# Tuning a nanobody against a cupin protein

The target was a cupin domain-containing protein from Bacteroidota.

Target sequence: MKIIDEHTFEGKGYHPFLITDRWQVAYLNYAEAESLEQIEKLDIHHQTDEVFILLQGKAALIGASVTDQNITYDVVNMQPGIVYNIRREVWHKIAMQPGSQVLIIENNDTHLNDFEFFELTESQKSQLRECVTKIVSLTEN

Starting nanobody, numbered sequentially along the chain: QLQLVESGGGLVQAGGSMRLSCAASRNIEDFLVGWHRQAPGKQRELVAKILNGHASEADSVKGRFTISRDNTKNTVYLQMNSLKVEDTAVYYCAAADFDEDELYWGQGTQVTVSS

Predicted complex (target, then binder):
Amino acid sequence: MKIIDEHTFEGKGYHPFLITDRWQVAYLNYAEAESLEQIEKLDIHHQTDEVFILLQGKAALIGASVTDQNITYDVVNMQPGIVYNIRREVWHKIAMQPGSQVLIIENNDTHLNDFEFFELTESQKSQLRECVTKIVSLTEN
Amino acid sequence: QLQLVESGGGLVQAGGSMRLSCAASRNIEDFLVGWHRQAPGKQRELVAKILNGHASEADSVKGRFTISRDNTKNTVYLQMNSLKVEDTAVYYCAAADFDEDELYWGQGTQVTVSS
């Protein structure tokens, strides 16, 4: 008799694969859109925290403080075995190495009604790339 | 892109039943699809959602509303039973495409529950 349900996902990109009536678990499997060079915007959620756990490869988790079009970045080189929580109301993004995988836990309706984007200017993107590359190399090898 | 068209709304007596349809302009099998509603003077709220066969309904409608989909028709349904006056609202279909990071909305259909 099997009592423990087993779940996984094997595609690219973001995919929730365990969905409950309150929260969900998703993989974020590297696709080109998750590369540092492709980041165009930050995300914010007003109702959910978003938990990130590095499962494979390298990734930079990016928090940001945005005031009057000024941005201060807080960049973390993600490490195995550490649970990272982006609290609600925090601007954030992730930049990933090719082949990497991250696990994400958040409310089960985030993509239907709990997100907002901040589009970055070219200067703000250059600043972000500089901050990340000082912390971690996300290139393929 | 993706167009969503809701249908099936209208006037119904309390205690009655109604089924809403959300027809998509293309395949939405892999999308997270939800029904939202907005009553006069209230914020829009999610009442049901479905992804990969996993359906979930909000506590306020649990046991009375059921979301389902027919992928052969690119259509998602909301079956509403035991309707109450407080269910009166404009009902909106929304579909989230995780691959393109896009959220699409329908134009809404009015549901009015009379006592």
């Amino acid at each position: 008799m099997k009592i423990i349900d087993e779940h996984t996902f094997e595609g690219k990109g973001y995919h929730p694969f365990l969905i409950t009536d309150r929260w969900q678990v998703a993989y974020l499997n590297y696709a080109e859109a998750e590369s540092l060079e492709q980041i165009e915007k930050l995300d914010i959620h007003h109702q959910t925290d978003e938990v990130f756990i590095l499962l494979q490869g390298k990734a930079a988790l990016i928090g940001a403080s945005v005031t009057d079009q000024n941005i201060t970045y807080d960049v973390v080189n993600m490490q195995p075995g550490i649970v990272y929580n982006i609290r609600r109301e925090v601007w954030h993004k992730i930049a990933m190495q090719p082949g990497s995988q991250v696990l994400i836990i958040e409310n089960n309706d985030t993509h239907l009604n709990d997100f907002e984007f901040f589009e970055l200017t070219e200067s703000q993107k250059s600043q972000l790339r500089e901050c990340v590359t000082k912390i971690v190399s996300l290139t393929e090898n | 892109q993706l167009q969503l068209v809701e249908s099936g709304g209208g006037l119904v007596q309390a205690g009655g039943s109604m089924r809403l349809s959300c027809a998509a302009s293309r395949n939405i099998e892999d999308f997270l699809v939800g029904w939202h509603r907005q009553a006069p003077g209230k914020q829009r709220e999610l009442v049901a959602k479905i992804l990969n066969g996993h359906a979930s309904e909000a506590d306020s409608v649990k046991g009375r509303f059921t979301i389902s989909r027919d992928n052969t028709k690119n259509t998602v349904y909301l079956q509403m039973n035991s309707l109450k006056v407080e269910d009166t609202a404009v009902y909106y279909c929304a579909a989230a495409d995780f691959d393109e990071d896009e959220l699409y909305w329908g134009q809404g259909t009015q549901v009015t529950v009379s006592s």

Every structure and binding outcome here was computed rather than measured.

## 1. N52L/G53D

Carrying N52L/G53D, the binder was predicted to bind better than the starting design, and this mutant became the reference. Neither original CDR2 residue had a steady contact. Leu52 now rested against target Ile19, a natural hydrophobic pairing, while Asp53 stayed unengaged. Nearby, binder His54 gained hydrogen bonds to the target's Asp21 and Thr20 backbone. Neither swap was tested alone.

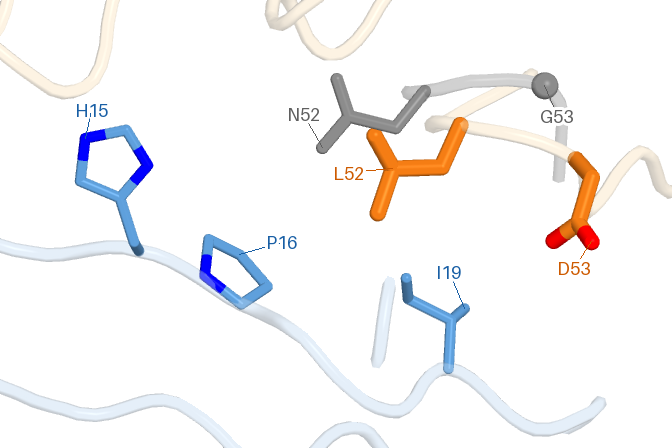
N52L/G53D, with old side chains in gray, new ones in orange, and target His15, Pro16 and Ile19 in blue. Each close-up shows one of several predicted models, with close polar atoms joined by dashes; the text goes by what most predictions agree on, which may be fewer bonds.

## 2. H54D

With the reference as the baseline, H54D lowered predicted affinity. Binder His54 had touched target Ile19, Thr20 and Asp21, but the mutant could not be placed reliably. A carboxylate beside the target's acidic Asp21 may have replaced a hydrogen bond with repulsion.

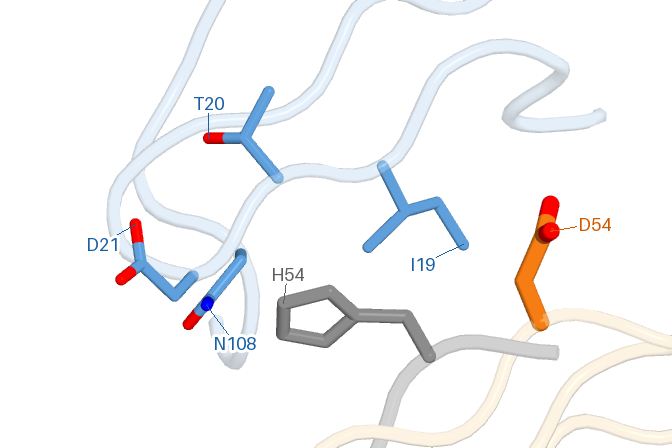
H54D beside target Ile19, Thr20, Asp21 and Asn108.

## 3. L32F/L52R

The L32F/L52R mutant was expected to bind about as well as the reference and was not kept. In CDR1, Phe32 met target Leu112 as leucine had. Binder position 52 traded target Ile19 for Phe9, and binder His54 lost its hydrogen bonds. The contacts did not show why those losses cost so little.

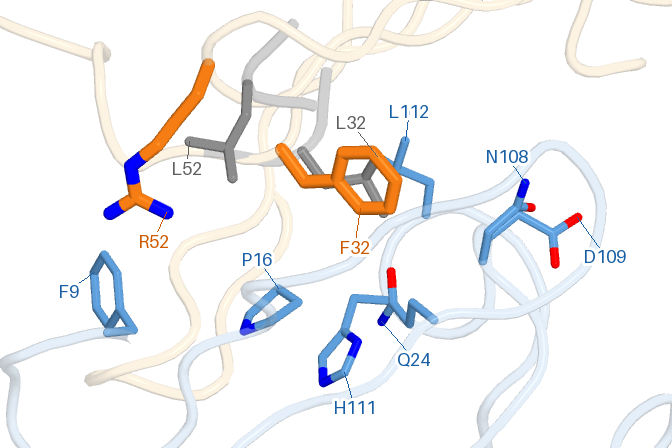
L32F/L52R with target residues including Phe9, Pro16 and Leu112.

## 4. L32A

Carrying L32A, the binder was predicted to bind far better, making this the new reference. Ala32 still touched target Leu112, while the binder's framework Leu46 lost its contact with that residue. No new contact explained the gain; perhaps the smaller side chain let the target's short helix around Leu112 settle more comfortably.

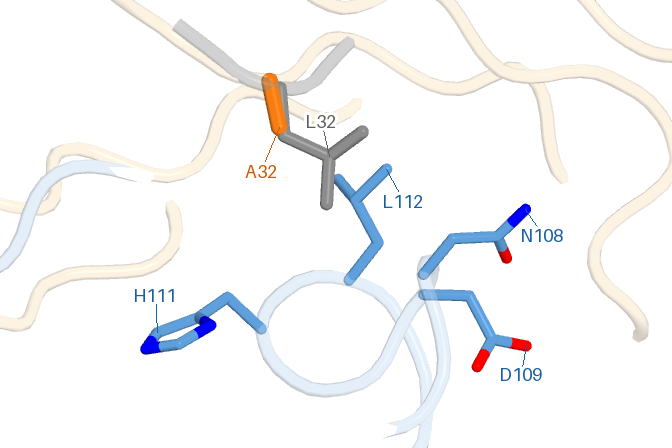
L32A near target Asn108, Asp109, His111 and Leu112.

## 5. A32M

Against the new reference, A32M reduced modelled affinity. Met32 kept the contact with target Leu112, but binder Leu52 came away from target Ile19. Restoring bulk here may have nudged CDR2 out of position.

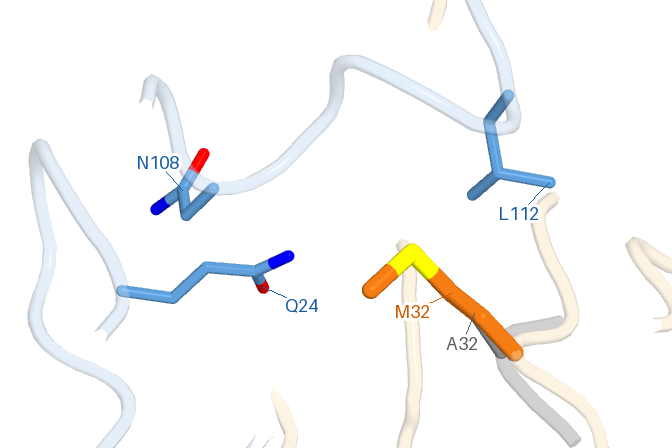
A32M alongside target Gln24, Asn108 and Leu112.

## 6. L52N/L103W

The L52N/L103W mutant was expected to bind far less tightly than the reference. Binder Leu52 had lain against target Phe17 and Ile19, and Leu103 in CDR3 against target Leu112 and Phe115. No dependable binding arrangement emerged. Lost hydrophobic contact at 52, crowding at 103, or both could have been responsible.

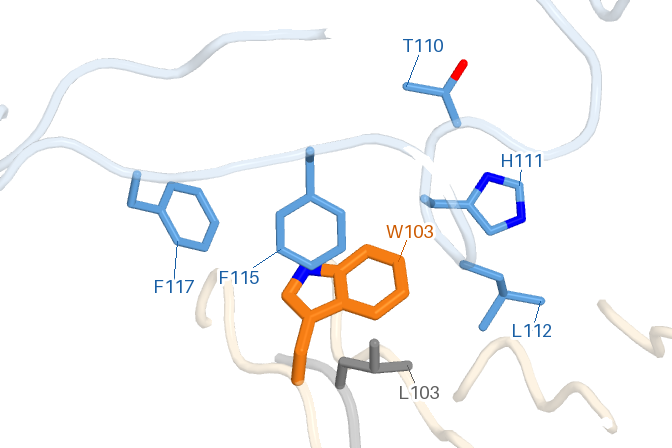
The L103W swap among target His111, Leu112, Phe115 and Phe117.

## 7. G34K

With G34K, the binder was predicted to bind far worse than the reference. Gly34 in CDR1 had only grazed target Leu112, and the mutant's placement was uncertain. A long, charged side chain probably had no room beside that hydrophobic residue.

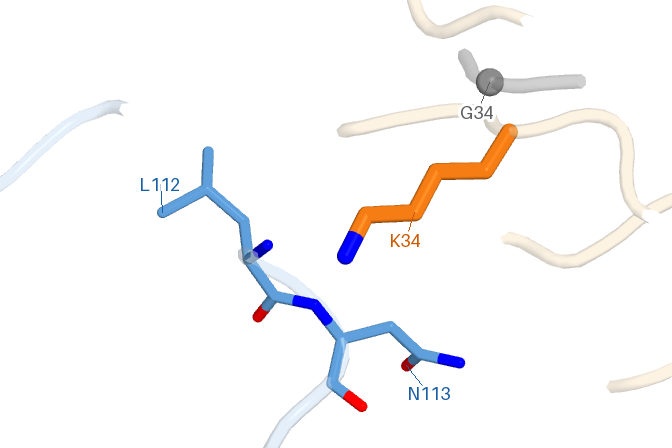
G34K next to target Leu112 and Asn113.

## 8. A32Y/L52Y

Relative to the reference, A32Y/L52Y lowered computed affinity. Tyr32 kept touching target Leu112 and hydrogen-bonded to the target's Asn108 backbone. Tyr52 exchanged packing against target Phe17 and Ile19 for a hydrogen bond to His15, while binder His54 let go of target Thr20 and Asp21. The new bonds apparently did not repay what CDR2 lost.

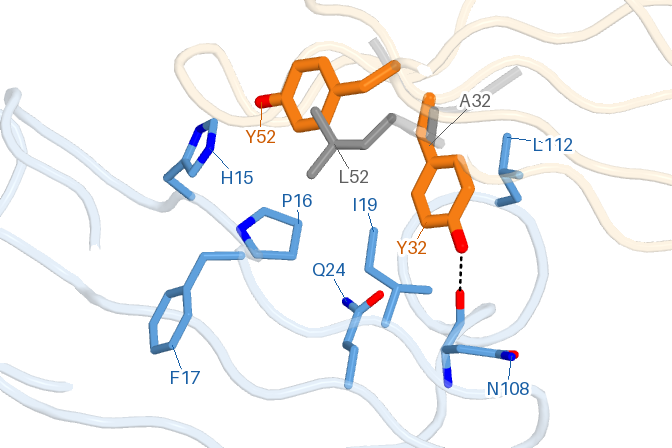
A32Y/L52Y with target residues including His15, Ile19, Asn108 and Leu112.

## 9. D30Y

The D30Y mutant was expected to bind about as well as the reference, which stayed in place. Neither side chain at this CDR1 position made a lasting target contact, which probably explained the indifference.

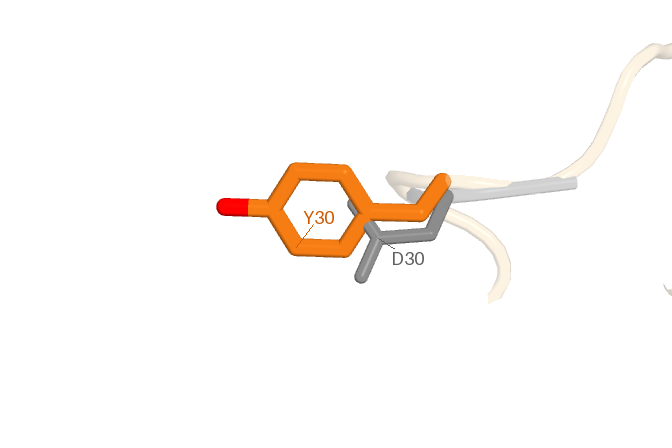
D30Y, with no target residue close enough to draw.

## 10. D101W

Carrying D101W, the binder was predicted to bind worse than the reference. Asp101 in CDR3 had formed a salt bridge with target Lys41 and touched Phe117, though it sat near the target's like-charged Asp43. Tryptophan spread across target Tyr14, His111, Phe115 and Phe117. Despite that broader aromatic contact, the site seemed to prefer a small acidic residue.

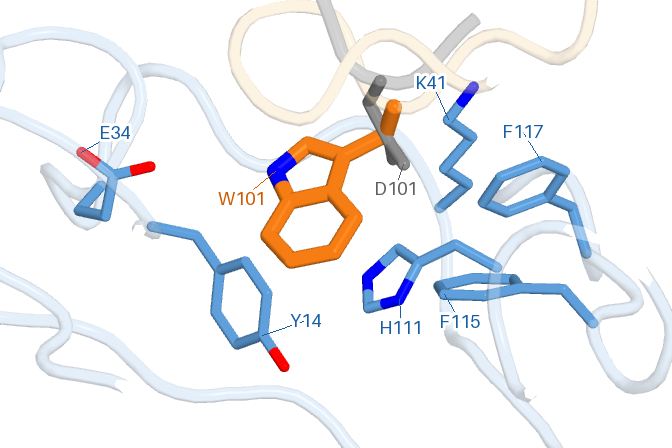
D101W amid target Tyr14, Lys41, His111, Phe115 and Phe117.

## 11. A96E

With the reference as the baseline, A96E sharply lowered predicted affinity. Ala96 in CDR3 had nestled against target His111, and the mutant gave no trustworthy complex. Glutamate may have been too long, or its charge too costly to bury.

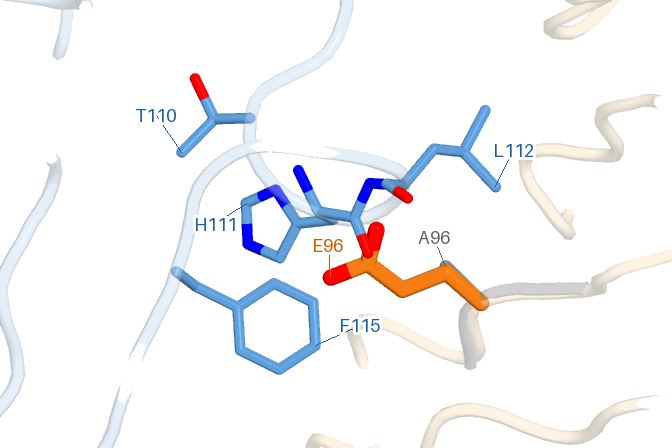
A96E laid onto the reference's pose, near target His111, Leu112 and Phe115.

## 12. A32K/L52R

The A32K/L52R mutant was expected to bind far less tightly than the reference. Lys32 hydrogen-bonded to the target's Gln24 and Asn108 backbone, and Arg52 to its His15 and Pro16 backbone. However, Leu52's hydrophobic packing vanished, and binder His54 traded its bonds to target Thr20 and Asp21 for one to the Ile19 backbone. Bulk and charge beside target Leu112 plausibly added to the cost.

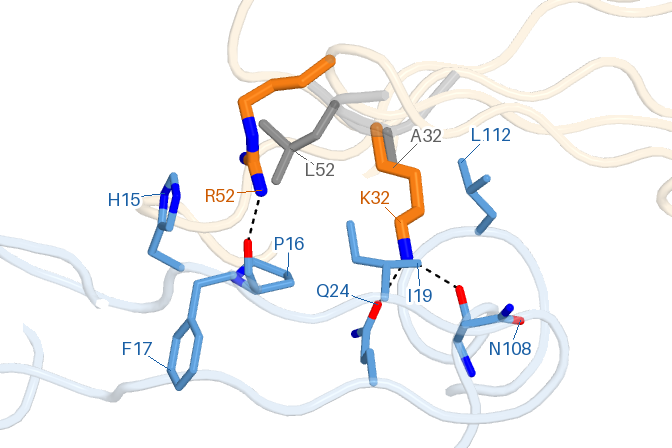
A32K/L52R with target residues including His15, Pro16, Gln24 and Asn108.

## 13. L51W/F98Y

Carrying L51W/F98Y, the binder was modelled as binding worse than the reference. In CDR2, Trp51 retained target Pro16 and Ile19, adding contact with His15 and a hydrogen bond to the Pro16 backbone. In CDR3, Tyr98 kept phenylalanine's target partners, Tyr14, Pro16 and His111. Yet binder Leu52 lost target Ile19 and binder His54 lost target Thr20, suggesting that the bulkier pair disturbed CDR2.

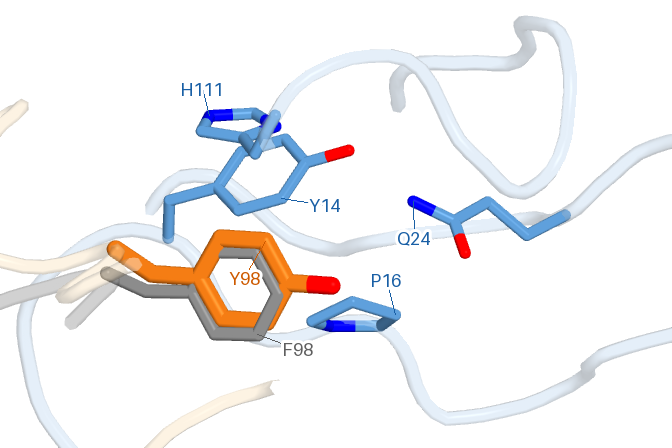
The F98Y swap beside target Tyr14, Pro16, Gln24 and His111.

## 14. F98V/D99N

Compared with the reference, F98V/D99N reduced predicted affinity. Val98 reached target Tyr14 and His111 but no longer Pro16, which binder Leu52 picked up. Asp99's hydrogen bond to target His15 gave way to one from Asn99 to the target's Tyr14 backbone. Losing either the aromatic ring or the charge could have mattered.

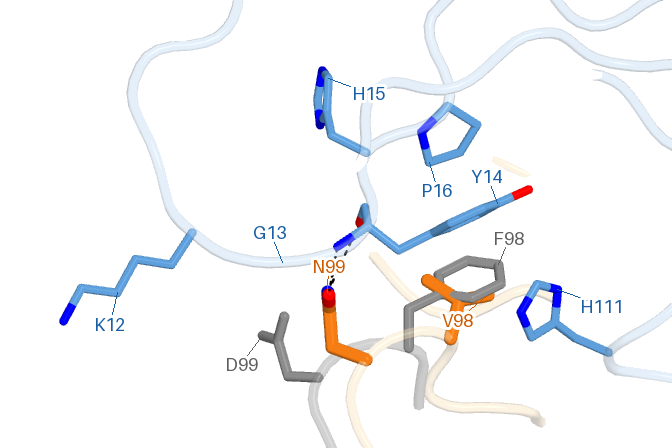
F98V/D99N near target Tyr14, His15, Pro16 and His111.

## 15. A96N

The A96N mutant was expected to bind about as tightly as the reference and was not carried forward. Asn96 stayed against target His111 and added a hydrogen bond to its backbone. This position thus accepted a modest neutral side chain, whose new bond perhaps just offset the cost of burying an amide.

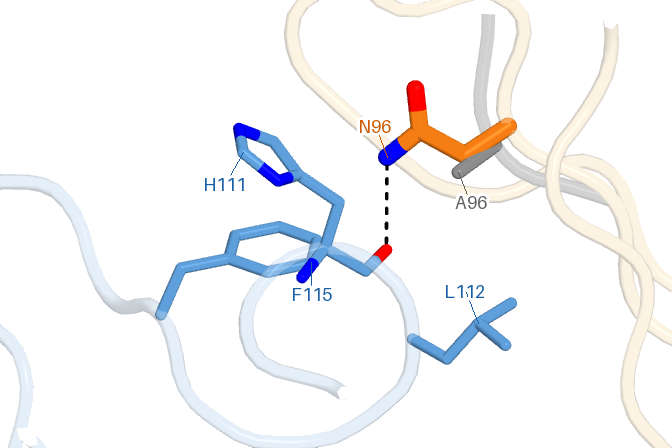
A96N alongside target His111, Leu112 and Phe115.

## 16. A32Y

Carrying A32Y alone, the binder was predicted to bind far worse than the reference. Tyr32 again touched target Leu112 and bonded to the Asn108 backbone, but binder Leu52 lost target Ile19, as it had with Met32. This strengthened the inference that bulk at 32 unsettled the surrounding interface.

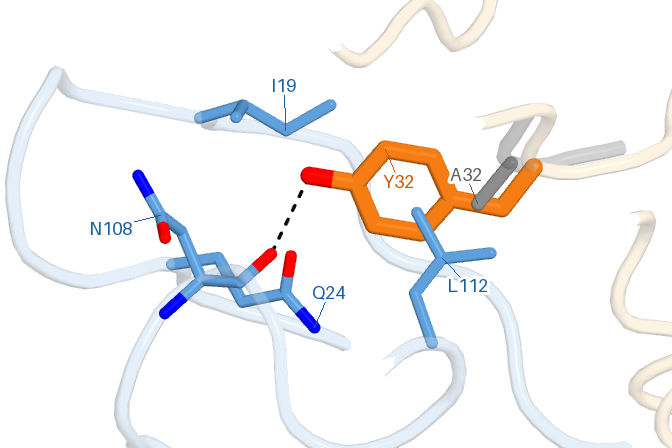
A32Y among target Ile19, Gln24, Asn108 and Leu112.

## 17. F31D/K49Q

With the reference as the baseline, F31D/K49Q raised predicted affinity, and this mutant became the new reference. Position 31 in CDR1 had no steady contact before or after. In CDR2, Gln49 hydrogen-bonded to the backbone of target Asn108, a residue lysine had also bonded to, and stayed against target Asp109 and Leu112. Binder His54 gained packing against target Asp21. A neutral amide may have been easier to bury, but the swaps were not separated.

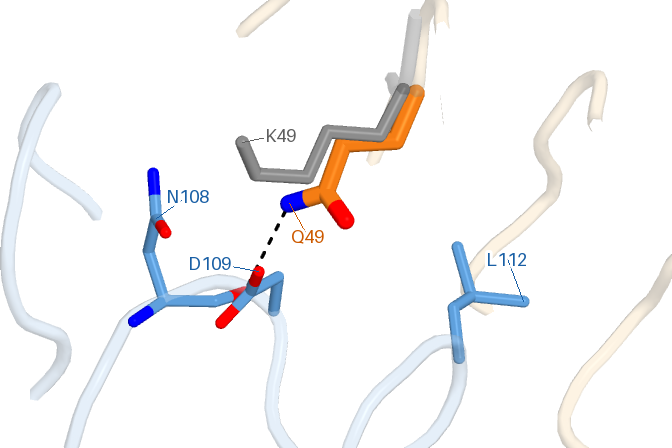
The K49Q swap beside target Asn108, Asp109 and Leu112.

## 18. E102R

The E102R mutant was expected to bind about as well as the reference and was not adopted. Neither residue at this CDR3 position engaged the target consistently, so the charge reversal probably had little to act on.

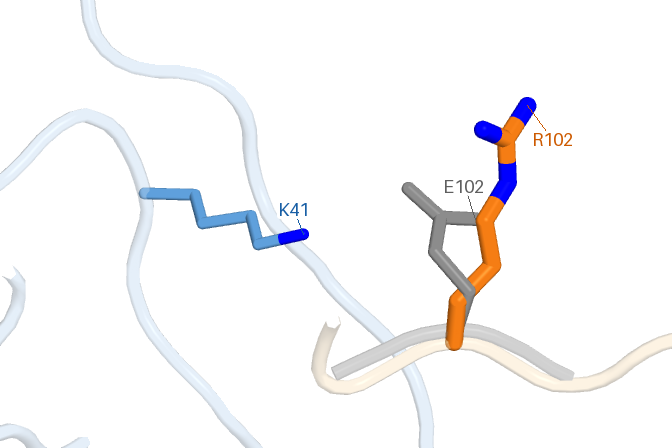
E102R with target Lys41.

## What this target wants from a binder

The best design was mutant 17, combining F31D/L32A/K49Q/N52L/G53D. It was predicted to bind far better than the start, with a confidently modelled interface.

Final sequence: QLQLVESGGGLVQAGGSMRLSCAASRNIEDDAVGWHRQAPGKQRELVAQILLDHASEADSVKGRFTISRDNTKNTVYLQMNSLKVEDTAVYYCAAADFDEDELYWGQGTQVTVSS

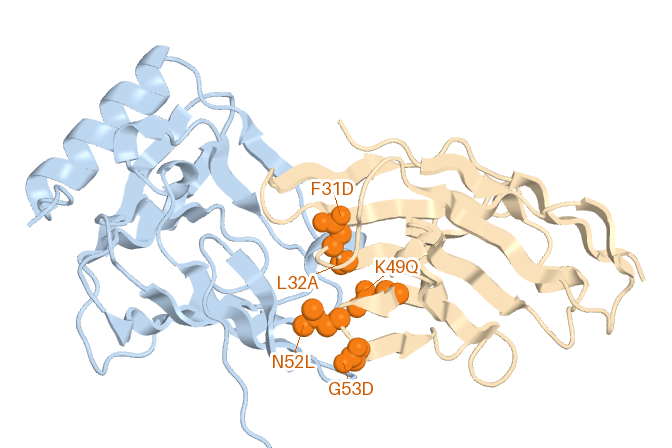
The final complex, with the target in pale blue, the binder in pale orange, and side chains that differ from the start as orange spheres.

The predictions favored a close, uncrowded fit around target His111 and Leu112, supplied by binder Ala32, His36, Gln49, Ala96 and Leu103. Small residues did best at 32 and 34, while 96 accepted alanine or neutral asparagine.

Along the target's stretch from Tyr14 to Asp21, they favored hydrophobic leucines at binder positions 51 and 52 and an aromatic Phe98, flanked by hydrogen bonds from His54 and Asp99, although much of that evidence came from paired swaps. Aspartate beat tryptophan at binder position 101, even though its salt bridge was absent from the final model.

The predictions argued against bulk at 32, lysine at 34, and acids at 54 or 96. Swaps at the unengaged positions 30 and 102 changed little, and extra hydrogen bonds did not pay when existing CDR2 contacts were lost along the way.